# Mutating a minibinder against a phage head-tail connector protein

The target is a phage head-tail connector protein from Oscillospiraceae.

Target sequence: MAVALANVKTALGISASVYDVELTALIASAEADLKLSGIVVYEATDPLIVTAVTAYCQANRGTDVDKRQKYAEMYKAQKRNLMLASEYTEVVVEA

Starting binder: SEEERERRRKELEREIQEVLAEALQRMIKVFDEKRPSKRELERIYNEAKRKLDRLIEKARRYGLEEYEPNIEQILADLWSLVNEVR

Predicted structure:
Amino acid sequence: MAVALANVKTALGISASVYDVELTALIASAEADLKLSGIVVYEATDPLIVTAVTAYCQANRGTDVDKRQKYAEMYKAQKRNLMLASEYTEVVVEA
Amino acid sequence: SEEERERRRKELEREIQEVLAEALQRMIKVFDEKRPSKRELERIYNEAKRKLDRLIEKARRYGLEEYEPNIEQILADLWSLVNEVR
């Protein structure tokens, strides 16, 4: 289930639609990275997931290299934390 | 009992996750400012540290010491976010 763009925009204090295409692409990238780490079970509005995806978006947009690095650290920390919880890491077994 | 241990494990996992998520949500907002305040980041860290220290003690009481390294990593991650701000 895709993370809600509206929740990410709210977390960032963004109301303008001019960023929607960029944020949508970054959300998809974040979700692909979460999936690679086994984080595949979540609600679109789950605040723990929204927090991770928001940090990922900020790590990959903007021109301030130092801030982007801090956001990347936040994403990695939250992703590690999500991997600890069995409720997020249901393994999909393929035949 | 095995049922009680599993219940305690899920409780502890949730509590750890909530402390980190709350701290990160607050730090995201601080870093979005033109001049992120180190004092505000330190306050967020200290509040999170108090909660995480209690969760370390809780993990020991529950016999779930395997979570202590993860809590320590969270503390290190949060401190790294604070320590780079001038």
């Amino acid at each position: 289930m895709a993370v809600a763009l509206a929740n990410v925009k709210t977390a960032l204090g963004i109301s303008a639609s001019v960023y929607d295409v960029e944020l949508t692409a970054l959300i998809a990238s974040a979700e692909a990275d979460l999936k690679l780490s086994g984080i595949v079970v979540y609600e679109a509005t789950d605040p723990l997931i929204v927090t991770a995806v928001t940090a990922y978006c900020q790590a990959n947009r903007g021109t301030d290299v130092d801030k982007r690095q801090k956001y990347a650290e936040m994403y990695k920390a939250q992703k590690r934390n999500l991997m600890l919880a069995s409720e997020y890491t249901e393994v999909v077994v393929e035949a | 009992s095995e049922e009680e241990r599993e219940r305690r494990r899920k409780e502890l996992e949730r509590e750890i996750q909530e402390v980190l998520a709350e701290a990160l949500q607050r730090m995201i907002k601080v870093f979005d400012e033109k001049r992120p305040s180190k004092r505000e980041l330190e306050r967020i860290y200290n509040e999170a540290k108090r909660k995480l220290d209690r969760l370390i003690e809780k993990a020991r009481r529950y016999g779930l010491e395997e979570y202590e390294p993860n809590i320590e990593q969270i503390l290190a991650d949060l401190w790294s976010l604070v320590n780079e701000v001038r």

Every structure and binding outcome here comes from computation rather than measurement.

## Round 1: R9P

How is R9P likely to compare with the starting binder? Predicted binding improves, so this design becomes the reference, the best so far and the base for further mutations.

Neither arginine nor proline at this spot in the binder's first helix holds a steady target contact. Further along, binder E13 gains packing against target L84 and A85, and binder Q17 against target L84. Proline disrupts helices, so it may reposition this stretch.

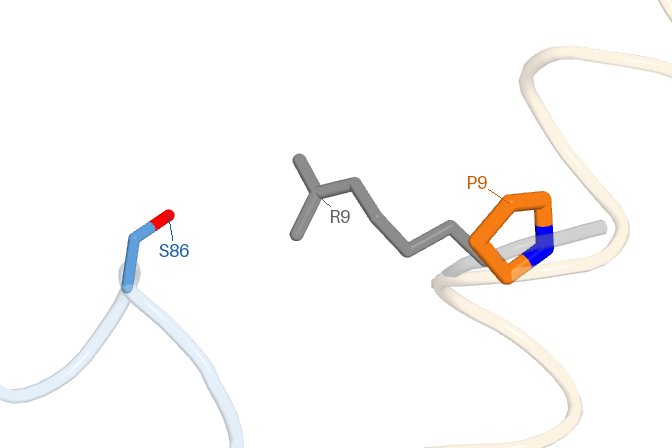
R9P with target S86, showing the old side chain in gray, the new one in orange and the target residue in blue. These views use one predicted model apiece and draw its polar contacts as dashes; a bond that most other predictions lack is treated as absent in the text.

## Round 2: Q73D

How would Q73D change engagement with the target? It is predicted to weaken it sharply, and is dropped.

Q73, on the binder's third helix, rests against target R80. With aspartate, the binder cannot be placed reliably. An acid beside arginine looks attractive, but the shorter side chain may lose glutamine's packing.

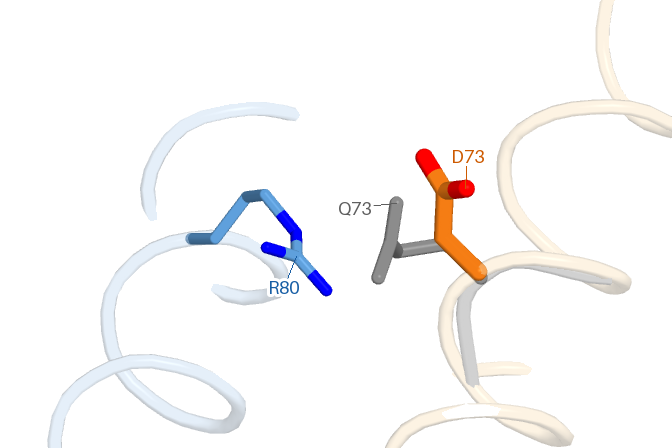
Q73D with target R80.

## Round 3: Q17F

Would swapping in Q17F be an upgrade? No, it is a large predicted downgrade, and the reference stands.

Binder Q17, on the first helix, touches target L48, N81 and L84 and hydrogen bonds with N81. The mutant yields no trustworthy complex. A rigid ring unable to form those side-chain bonds probably suits this partly polar site poorly.

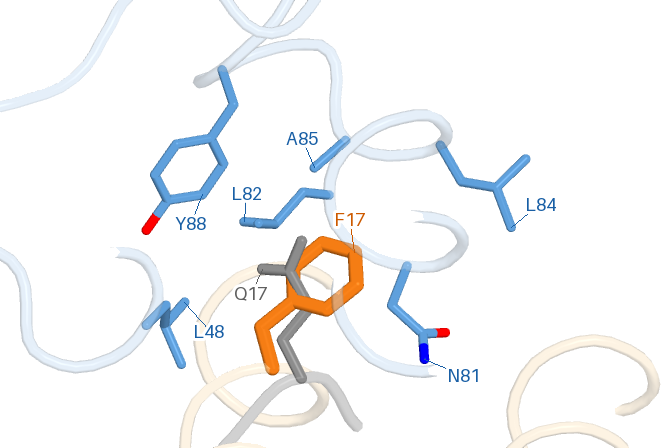
Q17F among target L48, N81, L82, L84, A85 and Y88.

## Round 4: Q25M

What is the expected effect of Q25M? It should enhance binding, and it joins the reference.

On the binder's first helix, Q25 packs against and hydrogen bonds to target T51. Methionine gives up the bond, keeps the packing and also reaches target A11 and T54. A flexible, nonpolar chain seems to fit this patch better. Elsewhere, the backbone of binder S80 bonds to target K70, while binder E13 leaves target A85.

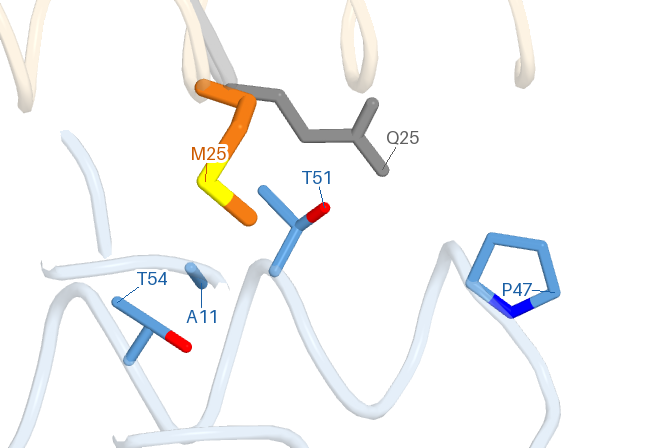
Q25M with target A11, P47, T51 and T54.

## Round 5: Q17N and I74T

What would you anticipate from Q17N with I74T? The prediction is an improvement, and both mutations are carried forward.

The shorter binder N17 still touches target L48 and N81, trades L84 for L82, and hydrogen bonds to Q78 and the backbones of N81 and L82. On the third helix, binder I74 only grazed target N81, whereas T74 bonds to target R80 and N81. Binder E13 also regains target A85 and bonds to the S86 backbone.

Both small polar side chains appear well matched to their partners, but this round cannot divide the credit.

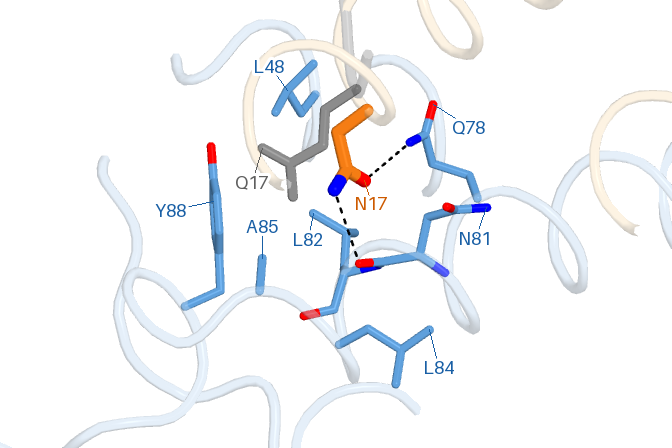
Q17N among target residues including L48, Q78, N81 and L82.

## Round 6: N17Q and A21E

How are N17Q and A21E likely to fare against the reference? Predicted binding is badly impaired, so neither stays.

In the reference, binder N17 makes its hydrogen bonds while A21, a helical turn away, nestles against target L48 and T51. No dependable structure emerges for the mutant. Lengthening N17 may disturb its bonds, and glutamate may force bulk and charge into a snug spot.

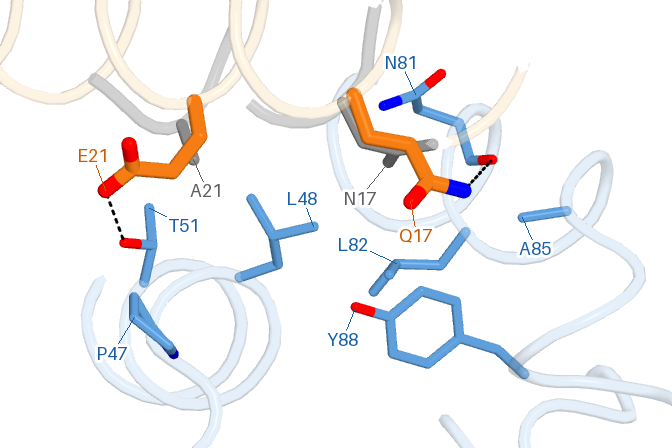
N17Q and A21E with target residues including P47, L48, T51 and N81.

## Round 7: N17Q and F31L

How would N17Q with F31L alter engagement? Modelled engagement becomes much weaker, and the pair is discarded.

Binder Q17 loses asparagine's bonds to target Q78 and the L82 backbone, and the binder's L20 and A21 also let go of Q78. Near the first helix's end, binder L31 still touches target K70, Y71 and M74, but lacks F31's backbone bond to Y71. The aromatic ring may fill that site better, though either mutation could drive the loss.

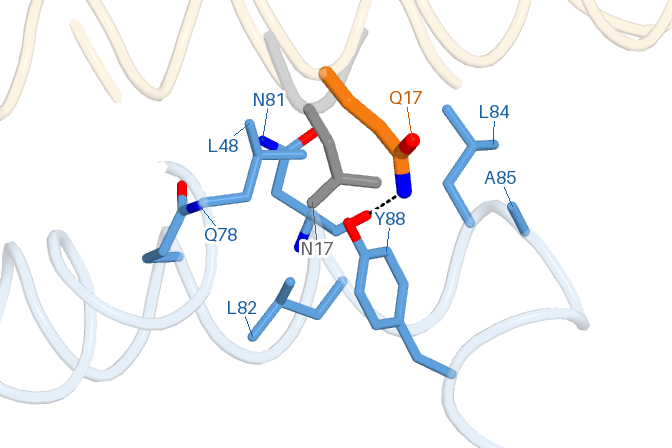
N17Q with target residues including Q78, N81, L82 and L84.

## Round 8: K10L

Would K10L be an upgrade? No, the prediction is more of a wash, so lysine stays.

Both side chains merely brush target S86 from the binder's first helix. With so little contact, trading charge for a greasy surface probably has little to act on.

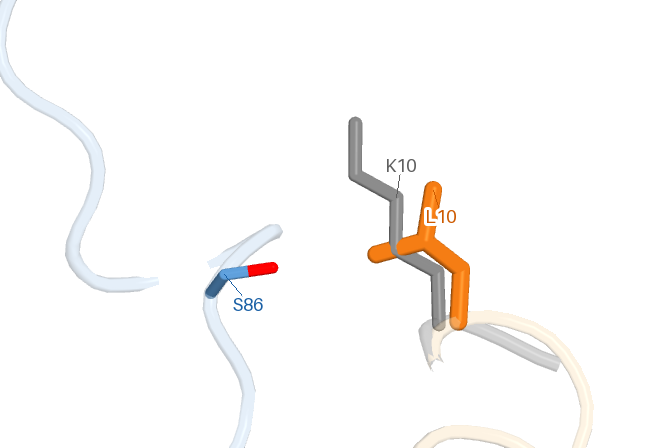
K10L with target S86.

## Round 9: A21L

What should A21L do to binding? It is expected to diminish it greatly, and alanine is retained.

Leucine keeps alanine's contacts with target L48 and T51 and adds P47. However, binder N17 loses its bonds to target Q78 and the L82 backbone, and binder M25 leaves target A11. The larger side chain may wedge the first helix away, gaining contact at its neighbors' expense.

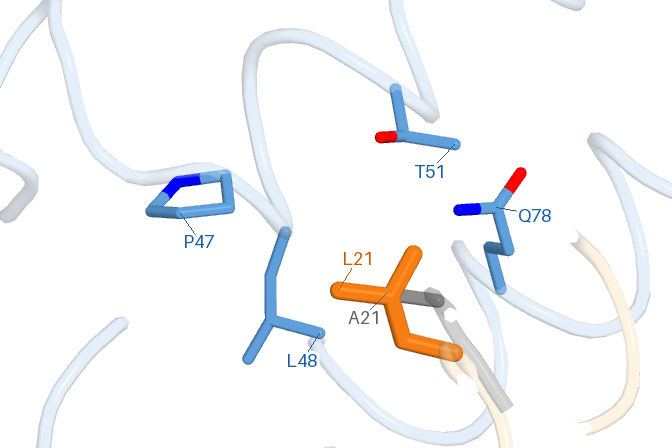
A21L with target P47, L48, T51 and Q78.

## Round 10: N17R and E18G

If you tried N17R with E18G, what would you anticipate? A steep decline is predicted, leaving the reference in place.

Binder R17 lies against target L48, N81, L84 and A85, but misses asparagine's bonds to Q78 and the L82 backbone. Next door, binder E18 only skimmed target L48, and glycine makes no lasting contact. Binder E13 also loses target A85 and S86. Arginine's length and glycine's tendency to loosen helices could both contribute.

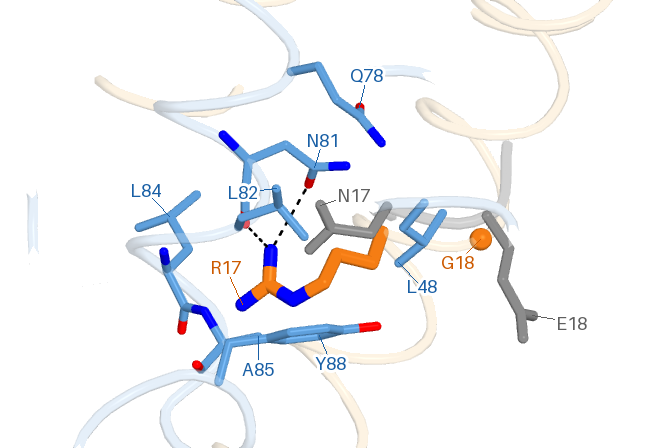
N17R and E18G with target residues including L48, Q78, N81 and A85.

## Round 11: N70P

How is N70P likely to compare with the reference? Predicted binding is comparable, and the mutation is not adopted.

On the binder's third helix, N70 hydrogen bonds to target R80 and N81 and leans on L84. Proline keeps only the packing, and binder T74 also loses its bond to target R80. These bonds apparently add little net benefit.

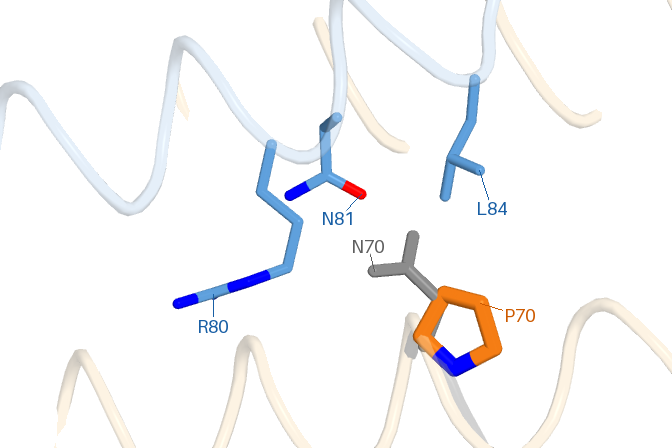
N70P with target R80, N81 and L84.

## Round 12: L20K and S80A

How would L20K with S80A affect engagement? They weaken it severely in the prediction, and both are set aside.

Binder L20, on the first helix, sits against target A77, Q78 and N81. Binder S80, on the third, bonds to target K70 through its backbone, which alanine could also do. That makes burying lysine's charge the likelier problem, but the mutant has no reliable placement and neither change is tested alone.

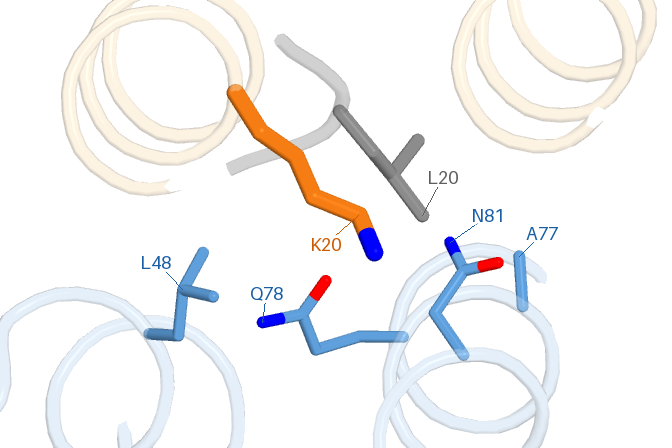
L20K with target L48, A77, Q78 and N81.

## Round 13: D32N

Is D32N an upgrade? No, computed binding is about even, so aspartate remains.

At the end of the binder's first helix, D32 bonds to target Q58 through its side chain and to Y71 through its backbone. Asparagine keeps both and adds a side-chain bond to Y71. The negative charge seems dispensable, and the added bond brings no evident gain.

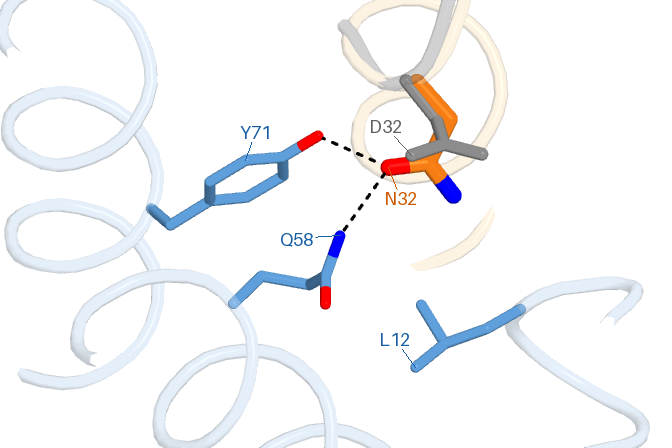
D32N with target L12, Q58 and Y71.

## Round 14: E13D and L81I

What effect is expected from E13D with L81I? Little or none is predicted, and the reference is kept.

Binder D13 still touches target A85 but loses glutamate's bond to the S86 backbone. On the third helix, binder I81 keeps leucine's contacts with target E73 and M74 but drops K70. New packing by binder L24 on target Q78 and binder M27 on target M74 may offset the losses.

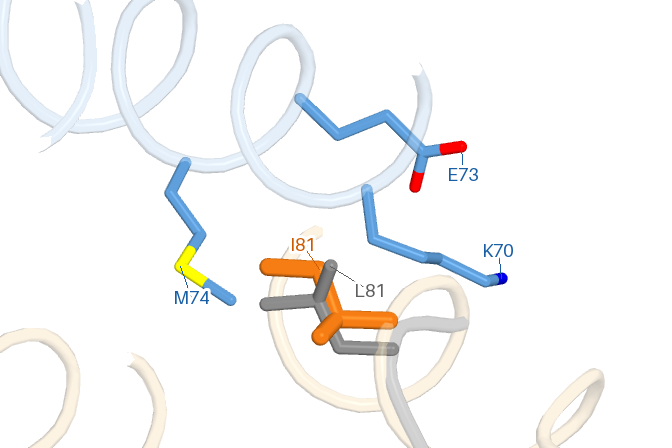
L81I with target K70, E73 and M74.

## Round 15: K10Q

What would you anticipate from K10Q? Predicted binding is essentially unchanged, so lysine again stays.

Glutamine, like lysine and leucine, hardly reaches target S86. Similar results for charged, nonpolar and neutral polar side chains suggest a permissive position at the rim.

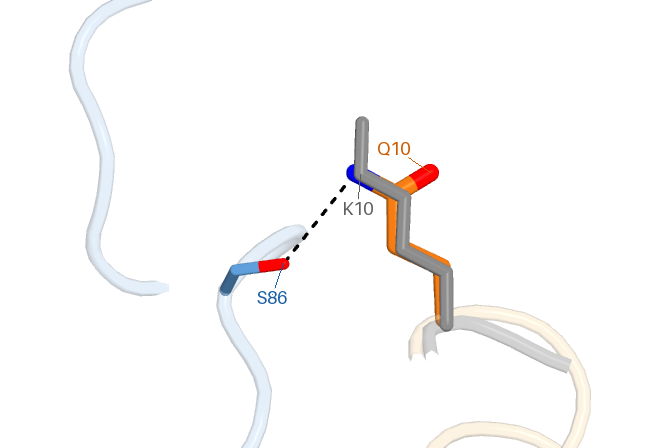
K10Q with target S86.

## Round 16: N17Q and N70I

Where do N17Q and N70I leave binding relative to the reference? It is predicted to be impaired, and neither is kept.

Binder Q17 again lacks the bonds to target Q78 and the L82 backbone, and binder L20 and A21 lose Q78 too. Binder I70 retains target L84 without asparagine's hydrogen bonds. Since proline shed those same bonds harmlessly, N17Q is the stronger suspect, although it is not isolated here.

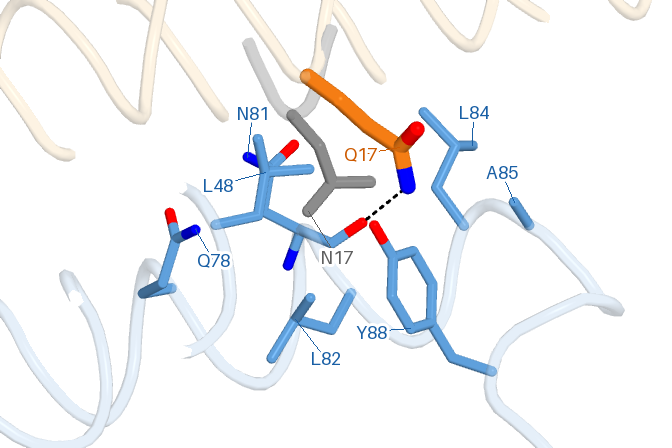
N17Q with target residues including L48, Q78, N81 and L82.

## Round 17: N70H

How would N70H change engagement? Modelled engagement stays about the same, and the reference holds.

Histidine rests against target L84, as binder N70 does, but gives up the bonds to target R80 and N81. As with proline, those bonds look optional.

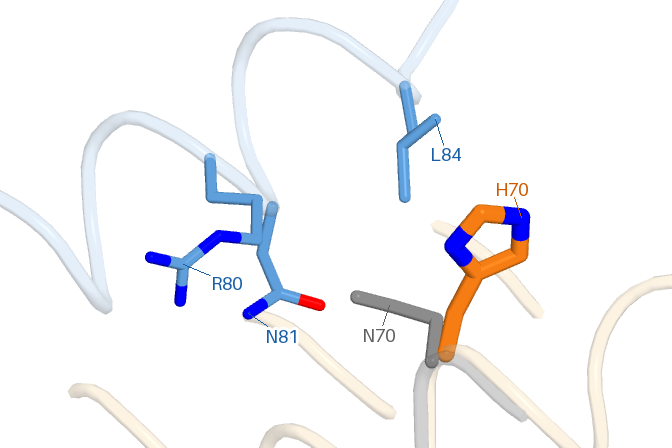
N70H with target R80, N81 and L84.

## The resulting design

The best design carries R9P, Q17N, Q25M and I74T. Its predicted binding is far better than the starting binder's, and its interface is modelled with confidence.

Final sequence: SEEERERRPKELEREINEVLAEALMRMIKVFDEKRPSKRELERIYNEAKRKLDRLIEKARRYGLEEYEPNIEQTLADLWSLVNEVR

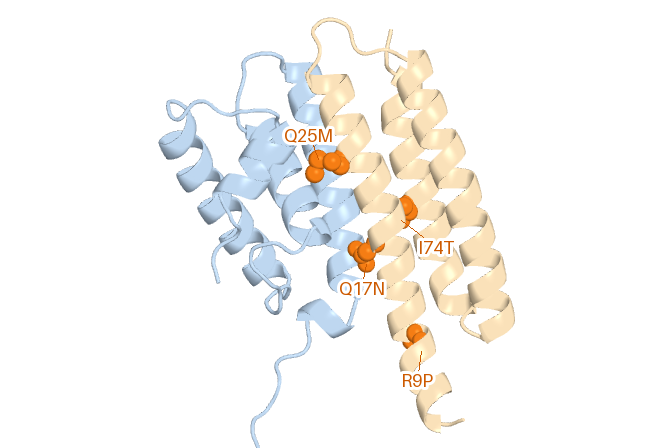
The whole final complex, with the target in pale blue, the binder in pale orange and side chains that differ from the start as orange spheres.

## What this target wants

The predictions favor a close fit along the binder's first helix. Position 17 does best with asparagine, whose short amide bonds to target Q78 and the backbones of N81 and L82. Binder position 21 favors a small alanine against target L48 and T51, and position 25 a flexible, nonpolar methionine against target A11 and T51. The binder's L20, L24, I28 and F31 supply further hydrophobic packing, though none is tested alone. Proline at binder position 9 seems to help indirectly.

On the third helix, the favored design keeps Q73 and the salt-bridging D77 against target R80. Its T74, introduced together with N17, offers a hydroxyl to target R80 and N81. Binder positions 10 and 70 tolerate varied side chains, and 32 accepts an acid or its amide.

The predictions argue against bulk at binder position 21, phenylalanine at 17 and aspartate at 73. Every design that replaces N17 with a longer residue also fares worse, though always alongside another mutation. L20K, F31L and E18G deserve caution on similarly paired evidence. An added contact is no guarantee of better predicted binding, especially when it costs the hydrogen bonds around binder N17.